# Redesigning a two-helix minibinder against a DUF2171 domain

The target is a DUF2171 domain-containing protein from Oligoflexus, and the binder is a minibinder of 78 residues. No laboratory measurement stands behind what follows: the structures are computed, and each effect is called from a structure prediction model's own confidence in the interface.

Target sequence: MAMDLALIKPNLLVQAKGTGPVPGLQGITVGSVDAVDGPFVKLRNNNGKNGGHYHWIHLDCVDYADDKAIYLKLTENEFRTVRLDTQPLHDH

Starting binder sequence: HKFFRKLKKIIFELIMAIFNLIKLIKEYIRLAKNPKGSKEETEESLLKIEVRIRRAIREFKRALKELIEVIKEELKKQ

## The site and the starting interface

The target's surface here combines strands with neighbouring loops. Its apolar and aromatic side chains include L13, V22, L25, Y64, A69 and Y71. Around them lie acidic residues (D63, D66, D67), basic ones (K17, K68) and a flexible, glycine-containing loop running through G24 and G27.

The binder presents two helices. On helix 1, N20 hydrogen-bonds to the backbone of target G24, and L24 rests against target Q26. Helix 2 does most of the work. Binder L47 and V51 cover target L13 and K68, with V51 also reaching A69 and Y71. Binder R54 forms salt bridges with target D66 and D67, R62 pairs with D63, and R55 hydrogen-bonds to Q15 and to nearby backbone.

Each trial below changes the binder only and is compared with the parent sequence, the best design so far.

## Trial 1: L14D and K48S

L14, on helix 1, makes no lasting contact with the target. K48, on helix 2, packs against target T29. The mutations put an acid at 14 and a small hydroxyl side chain at 48.

Grafting L14D and K48S onto the parent sequence is predicted to loosen its grip on the target, so the parent stays. The model offers no trustworthy placement for either new side chain. Serine is probably too short to replace lysine's packing on T29, though L14D may contribute too.

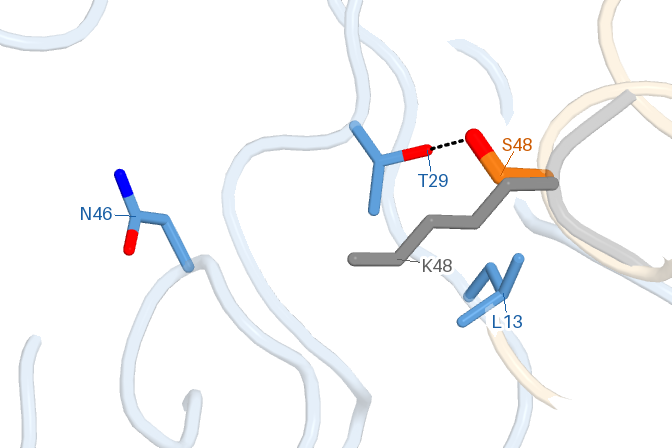
Close-up of K48S, with the old side chain in gray, the new one in orange and target residues L13, T29 and N46 in blue. Here and below, any dashes link polar atoms that lie close in one sampled model; only those that persist from model to model count as bonds in the text.

## Trial 2: V51I and R55L

Both positions are on helix 2. V51 packs on target L13, K68, A69 and Y71. R55 hydrogen-bonds to the Q15 side chain and to the backbone of Q15, A16 and L72, while packing on Q15, K17 and Y71.

As a variant of the parent sequence, V51I/R55L is predicted to be a much weaker binder of the target, and it is dropped. The complex is no longer modelled with confidence, so no new contacts can be read. A likely factor is that leucine cannot make arginine's hydrogen bonds; the effect of V51I cannot be separated.

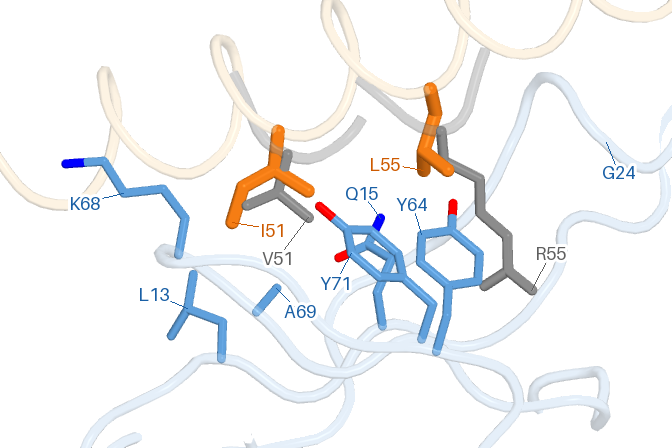
Close-up of V51I and R55L beside target residues L13, Q15, G24, Y64, K68, A69 and Y71.

## Trial 3: K48R and R54F

K48 packs on target T29. R54, also on helix 2, packs on target D66 and K68 and forms salt bridges with D66 and D67. One mutation keeps a positive charge; the other replaces a charge with an aromatic ring.

The K48R and R54F substitutions together are predicted to reduce affinity for the target sharply, and the parent is kept. Neither new side chain has a dependable position in the model. Phenylalanine carries no charge to pair with D66 and D67, which probably hurts, but the two mutations are not tested apart.

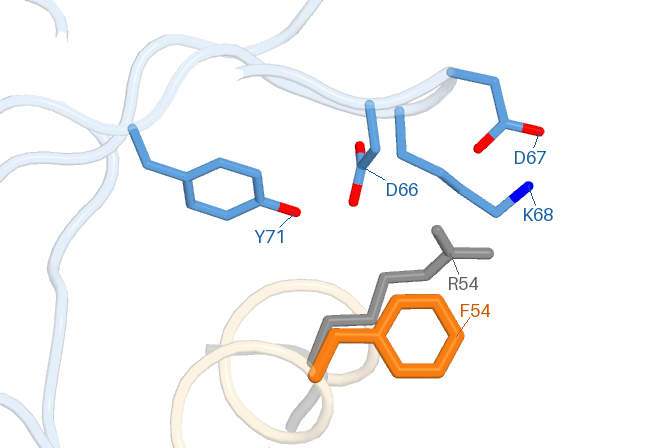
Close-up of R54F with target residues D66, D67, K68 and Y71.

## Trial 4: K48M and V51K

Here K48, packed on target T29, becomes an uncharged methionine. V51, packed on target L13, K68, A69 and Y71, becomes a lysine.

For the K48M/V51K variant, predicted binding to the target deteriorates badly, and the parent sequence stands. The predicted pose is too uncertain to assign contacts. V51K probably places a positive charge where the parent has apolar packing, close to the target's own K68.

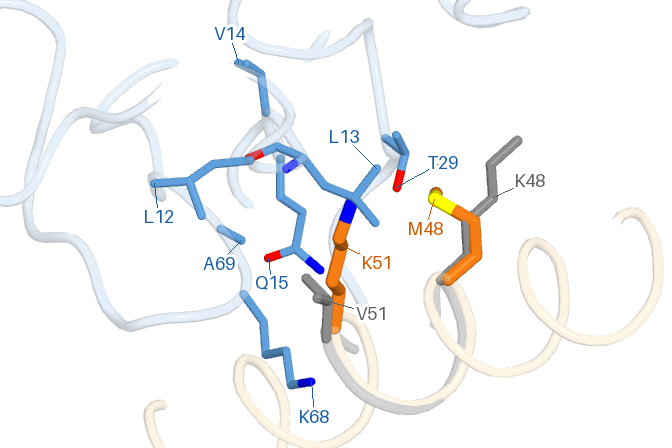
Close-up of K48M and V51K, laid onto the earlier design's pose, with target residues L12, L13, V14, Q15, T29, K68 and A69.

## Trial 5: R52Q and A56V

R52, on helix 2, packs on target Q26. A56, one turn further along, has no steady partner on the target. The mutations exchange a charged side chain for a neutral polar one and slightly enlarge a small apolar one.

The R52Q/A56V variant is expected to bind the target worse, so it is not carried forward. Even so, Q52 hydrogen-bonds to the backbone of target G27, and V56 grazes L25. Binder E59 also comes near target D63, an acid beside an acid. These contacts do not clearly explain the loss.

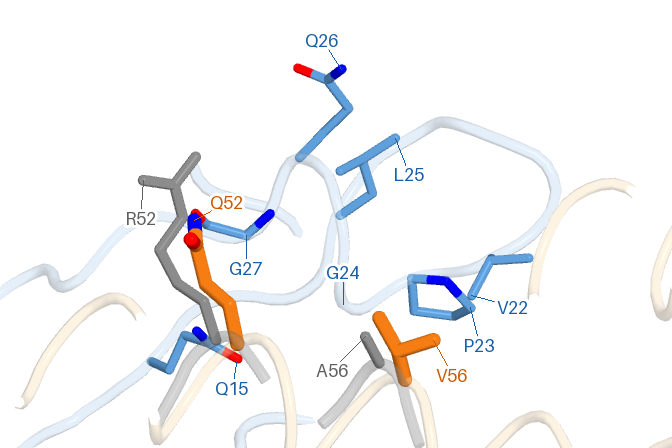
Close-up of R52Q and A56V with target residues Q15, V22, P23, G24, L25, Q26 and G27.

## Trial 6: E13G and F60L

E13 lies on helix 1 and F60 on helix 2. Neither makes a steady contact with the target in the parent.

Benchmarked against the parent sequence, the E13G/F60L variant ranks about equally for predicted binding, and the parent is retained. G13 makes only a glancing contact with target V22, and L60 remains without a target partner. Elsewhere, binder E59 gains packing on target G24 but sits near acidic D63, while V51 loses its contacts with L13 and K68. The small effect is plausible because neither original side chain had a steady target contact to lose.

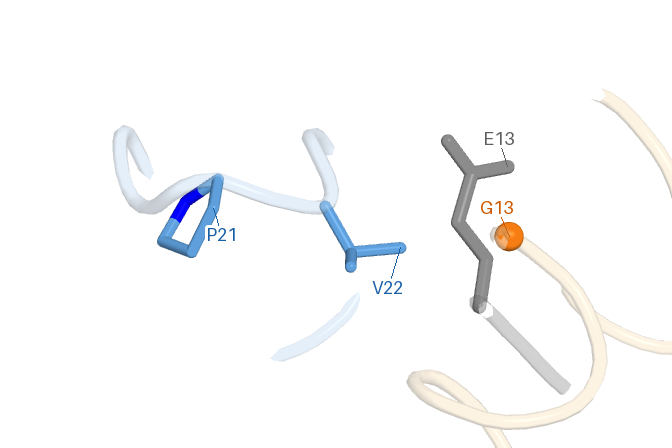
Close-up of E13G with target residues P21 and V22.

## Trial 7: E44A and R52Y

E44, near the start of helix 2, has no steady target contact in this parent. R52 packs on target Q26. The mutations remove an acidic side chain and replace an arginine with a tyrosine.

Grafting E44A and R52Y onto the parent sequence is predicted to loosen its grip on the target greatly, and the parent remains in place. Neither A44 nor Y52 can be placed reliably, so the contacts do not show why, or which mutation matters more.

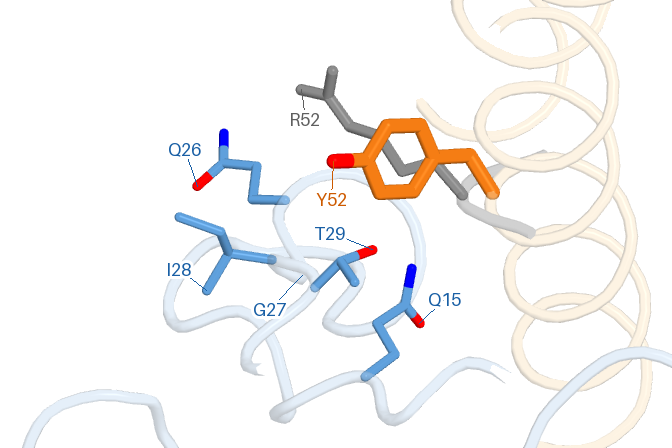
Close-up of R52Y with target residues Q15, Q26, G27, I28 and T29.

## Trial 8: L14F and A56L

L14 on helix 1 and A56 on helix 2 both lack steady target contacts. Each mutation installs a larger apolar side chain.

As a variant of the parent sequence, L14F/A56L is predicted to be about as effective a binder of the target, and the parent is unchanged. F14 still finds no partner, and L56 touches target V22 and G24 only lightly. Binder N20 gains packing on L25 and R55 on G24, while E59 again approaches D63. Added bulk probably matters little where it gains so little contact.

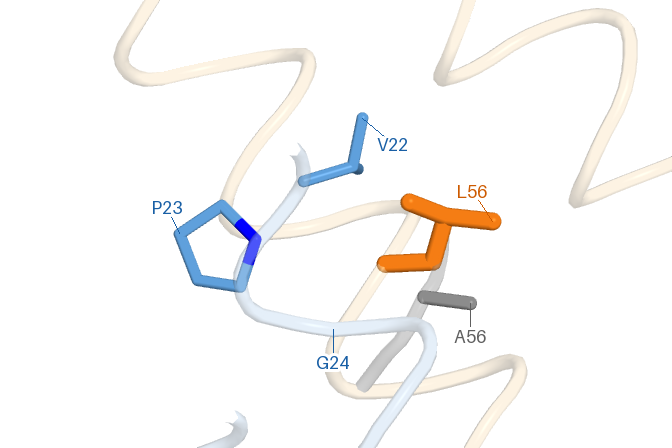
Close-up of A56L with target residues V22, P23 and G24.

## Trial 9: N20F and R52Q

N20, on helix 1, hydrogen-bonds to the backbone of target G24. R52, on helix 2, packs on target Q26. This trial brings an aromatic ring to position 20 and returns to glutamine at position 52.

The N20F and R52Q substitutions together are predicted to enhance affinity for the target greatly, and the double mutant becomes the parent sequence. F20 packs on target L25 and Q26, and Q52 hydrogen-bonds to the backbone of G27. Binder F12 gains packing on P21. R55 gives up hydrogen bonds to the backbone of Q15, A16 and L72, but gains one to G24 and packing on L25. An apolar ring beside L25 is a likely benefit, though the pair is not separated.

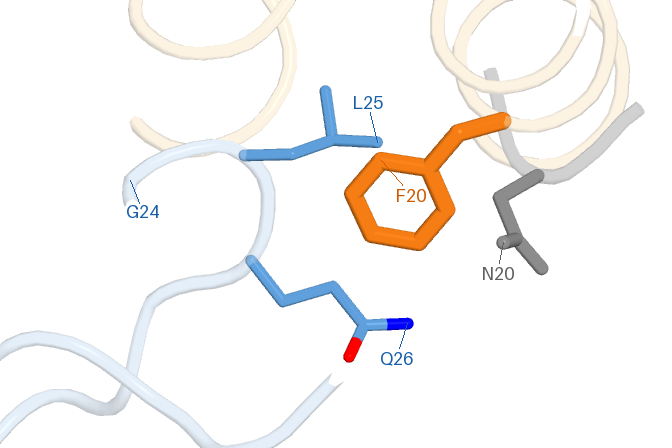
Close-up of N20F with target residues G24, L25 and Q26.

## Trial 10: Q52K and R58P

In the new parent, Q52 hydrogen-bonds to the backbone of target G27, and R58 packs on target Y64. Both are on helix 2, and the mutations introduce a lysine and a proline.

For the Q52K/R58P variant, binding to the target probably deteriorates, and by a large margin in the prediction; the parent is kept. K52 brushes Q15 and G27, and P58 barely reaches Y64. Binder R55 returns to the backbone of Q15 and L72, losing its hydrogen bond to G24 and its packing on L25, and F12 leaves V22. Proline fits poorly inside a helix, which may contribute.

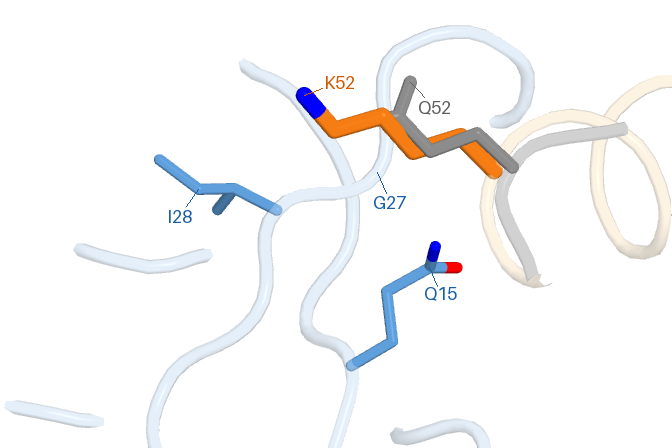
Close-up of Q52K with target residues Q15, G27 and I28.

## Trial 11: E44Q and R54L

E44 now forms a salt bridge with target K49. R54 retains its salt bridges with target D66 and D67 and its packing on D66 and K68. Both mutations replace a charged side chain with a neutral one.

The E44Q/R54L variant is predicted to bind the target worse, and it is set aside. Q44 lightly touches L13 and N47, while L54 packs only on K68. Binder E50 gains a salt bridge with K68, evidently not enough to compensate. The likely cost is the loss of charge pairing, at one or both positions.

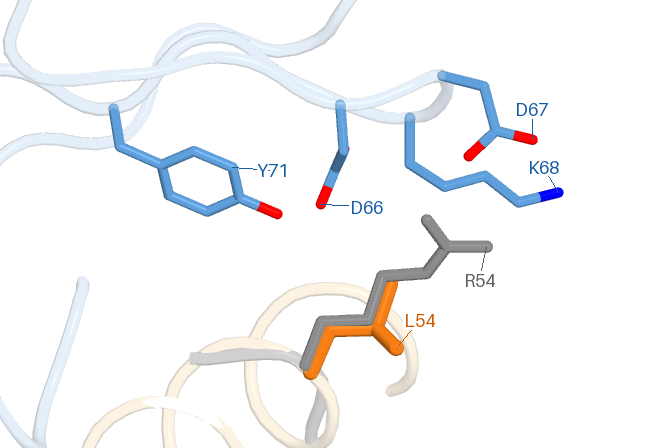
Close-up of R54L with target residues D66, D67, K68 and Y71.

## Trial 12: R54Y and E59I

R54 again starts from its salt bridges with target D66 and D67. E59, further along helix 2, packs on target V22 and L25. The mutations place a tyrosine and an isoleucine there.

Benchmarked against the parent sequence, the R54Y/E59I variant ranks far lower for predicted binding, and the parent stays. The model gives no reliable arrangement from which to read new contacts. Tyrosine lacks the positive charge that pairs with the two aspartates, a probable part of the loss; E59I is not isolated.

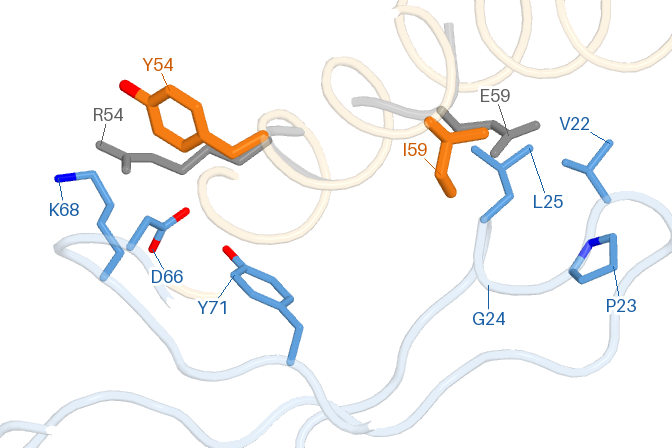
Close-up of R54Y and E59I with target residues V22, P23, G24, L25, D66, K68 and Y71.

## Trial 13: E44D and R55F

E44 pairs with target K49. R55 hydrogen-bonds to the side chain of target Q15 and the backbone of G24, and packs on Q15, L25, Q26, G27 and Y71. The mutations shorten the acid and replace the arginine with an aromatic ring.

Grafting E44D and R55F onto the parent sequence is predicted to loosen its grip on the target severely, so neither is adopted. D44 loses its steady contact. F55 still packs on Q15, K17, G24, G27 and Y71; binder A17 gains L25, and E59 exchanges V22 for G24. Phenylalanine's side chain cannot form R55's hydrogen bonds, a likely reason that packing alone does not suffice.

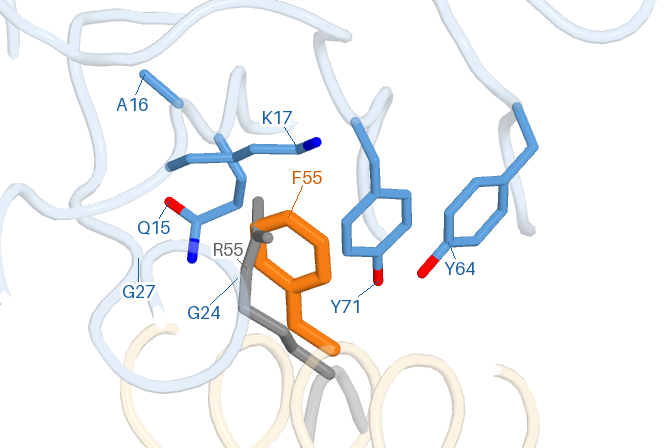
Close-up of R55F with target residues Q15, A16, K17, G24, G27, Y64 and Y71.

## Trial 14: F20Y

F20, on helix 1, packs on target L25 and Q26. This single mutation adds a hydroxyl group to the ring.

As a variant of the parent sequence, F20Y is predicted to be about as effective a binder of the target, and F20 is retained. Y20 packs on the same two residues. Keeping the aromatic ring probably preserves what matters here.

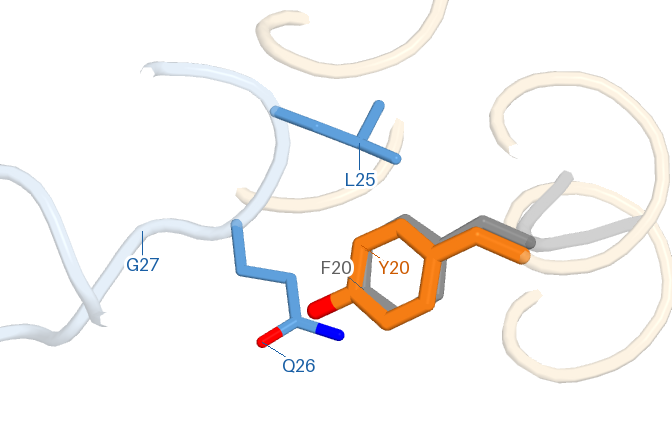
Close-up of F20Y with target residues L25, Q26 and G27.

## Trial 15: E59F

E59, on helix 2, packs on target V22 and L25 despite its charge. The only mutation replaces it with phenylalanine.

The E59F substitution is predicted to enhance affinity for the target, and it joins the parent sequence. F59 packs on V22, G24 and L25, while binder F12 loses its contact with P21. An apolar ring probably suits V22 and L25 better than an acid does, and here the gain belongs to one mutation.

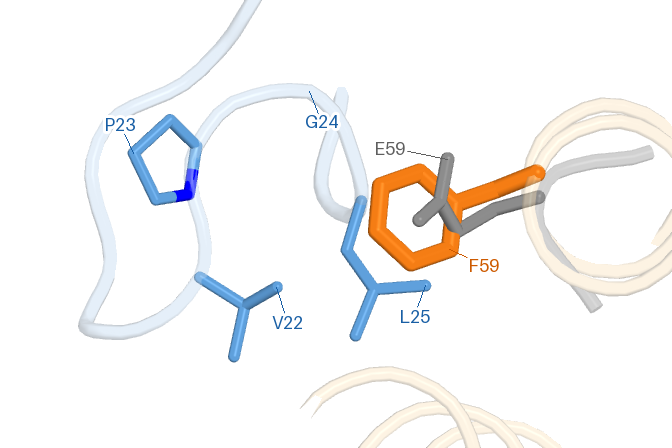
Close-up of E59F with target residues V22, P23, G24 and L25.

## Trial 16: R54P

R54 packs on target D66 and K68 and forms salt bridges with D66 and D67. Proline replaces it, with no other change.

For the R54P variant, predicted binding to the target deteriorates, and R54 is kept. P54 packs on Y71 instead. Binder V51 gains a backbone hydrogen bond to Q15 but loses its packing on Q15 and Y71, and R55 no longer packs on Q15. Losing the positive charge opposite D66 and D67 is a probable cause.

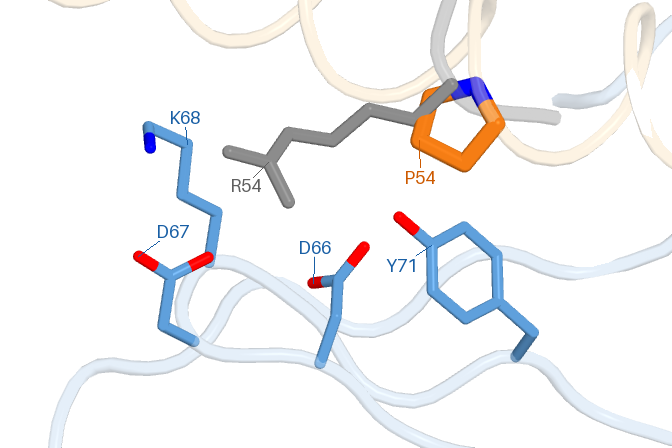
Close-up of R54P with target residues D66, D67, K68 and Y71.

## Trial 17: K48E and R58H

K48 now packs on target L13 and T29, and R58 on target Y64. The mutations reverse the charge at 48 and put an aromatic histidine at 58.

The K48E/R58H variant is predicted to bind the target better, and both mutations enter the parent sequence. E48 hydrogen-bonds to T29 and packs on it; H58 keeps its place against Y64. Binder Q52 gains packing on G27, and R62 gains a salt bridge with D63, while R55 loses packing on Q15. The polar contact with T29 may help, but the two mutations' shares are unknown.

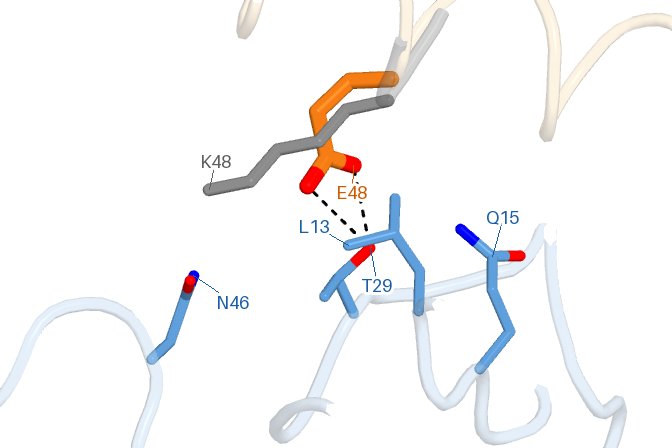
Close-up of K48E with target residues L13, Q15, T29 and N46.

## Trial 18: F12Y and E13V

F12 and E13, neighbours on helix 1, both pack on target V22. One mutation adds a hydroxyl group; the other removes a charge.

Benchmarked against the parent sequence, the F12Y/E13V variant ranks about equally for predicted binding, and the parent is left as it is. Y12 now only skims V22, whereas V13 packs on it. That retained apolar contact may offset the weaker one.

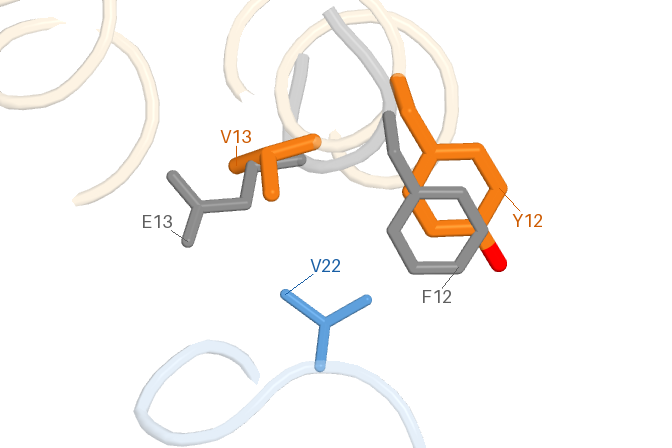
Close-up of F12Y and E13V with target residue V22.

## Trial 19: E48D and F59Q

E48 hydrogen-bonds to target T29 and packs on it. F59 packs on target V22, G24 and L25. The mutations shorten the acid and replace the ring with a polar amide.

Grafting E48D and F59Q onto the parent sequence is predicted to loosen its grip on the target, and the parent stands. D48 keeps the hydrogen bond but not the packing. Q59 hydrogen-bonds to the backbone of G24 and still packs on G24 and L25, but loses V22. Binder F12 gains P21, while Q52 loses its contacts with G27. Glutamine is probably a poorer apolar partner than phenylalanine for this patch.

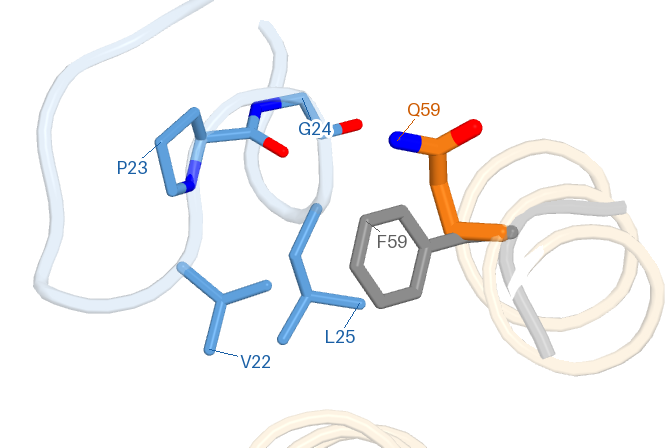
Close-up of F59Q with target residues V22, P23, G24 and L25.

## The best design

The best design carries N20F, K48E, R52Q, R58H and E59F. It is predicted to bind far better than the starting sequence, with a confidently modelled interface.

Final binder sequence: HKFFRKLKKIIFELIMAIFFLIKLIKEYIRLAKNPKGSKEETEESLLEIEVQIRRAIHFFKRALKELIEVIKEELKKQ

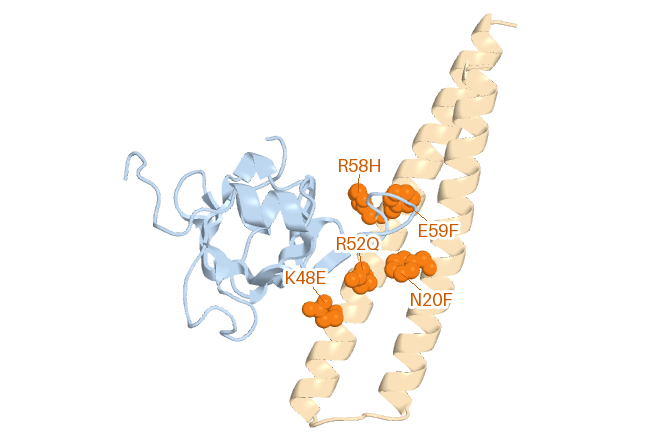
The whole final complex, with the target in pale blue, the binder in pale orange and the side chains that differ from the start as orange spheres.

## What this target wants from a binder

The predictions favor a binder that pairs apolar rings with the target's V22 and L25 and keeps arginines beside its polar and acidic groups. At position 59, phenylalanine is the best-supported choice, since it improves the prediction on its own. Position 20 favors an aromatic ring against L25 and Q26; phenylalanine and tyrosine look interchangeable there.

R54 should stay. Every replacement tried ranks lower, including proline alone, and all of them lose the charge facing D66 and D67. R55 also looks important: leucine and phenylalanine both accompany large losses, and neither can replace its hydrogen bonds, although each was tested with a second mutation. V51 is best left as a compact apolar residue, since the lysine and isoleucine variants both do badly in combination.

Other preferences are less certain. Glutamine at 52 can reach the backbone of G27, but it appears in both a losing and a winning pair. Glutamate at 48 and histidine at 58 succeed together, so neither has proven its value alone. Positions 13, 14, 56 and 60 offer little evidence of gain from the apolar changes tried.

The changes to avoid are those that strip the positive charge from 54, give up the hydrogen bonds of 55, or place a proline within helix 2. Extra contact is not enough by itself: the predictions favor side chains whose chemistry matches the patch they touch.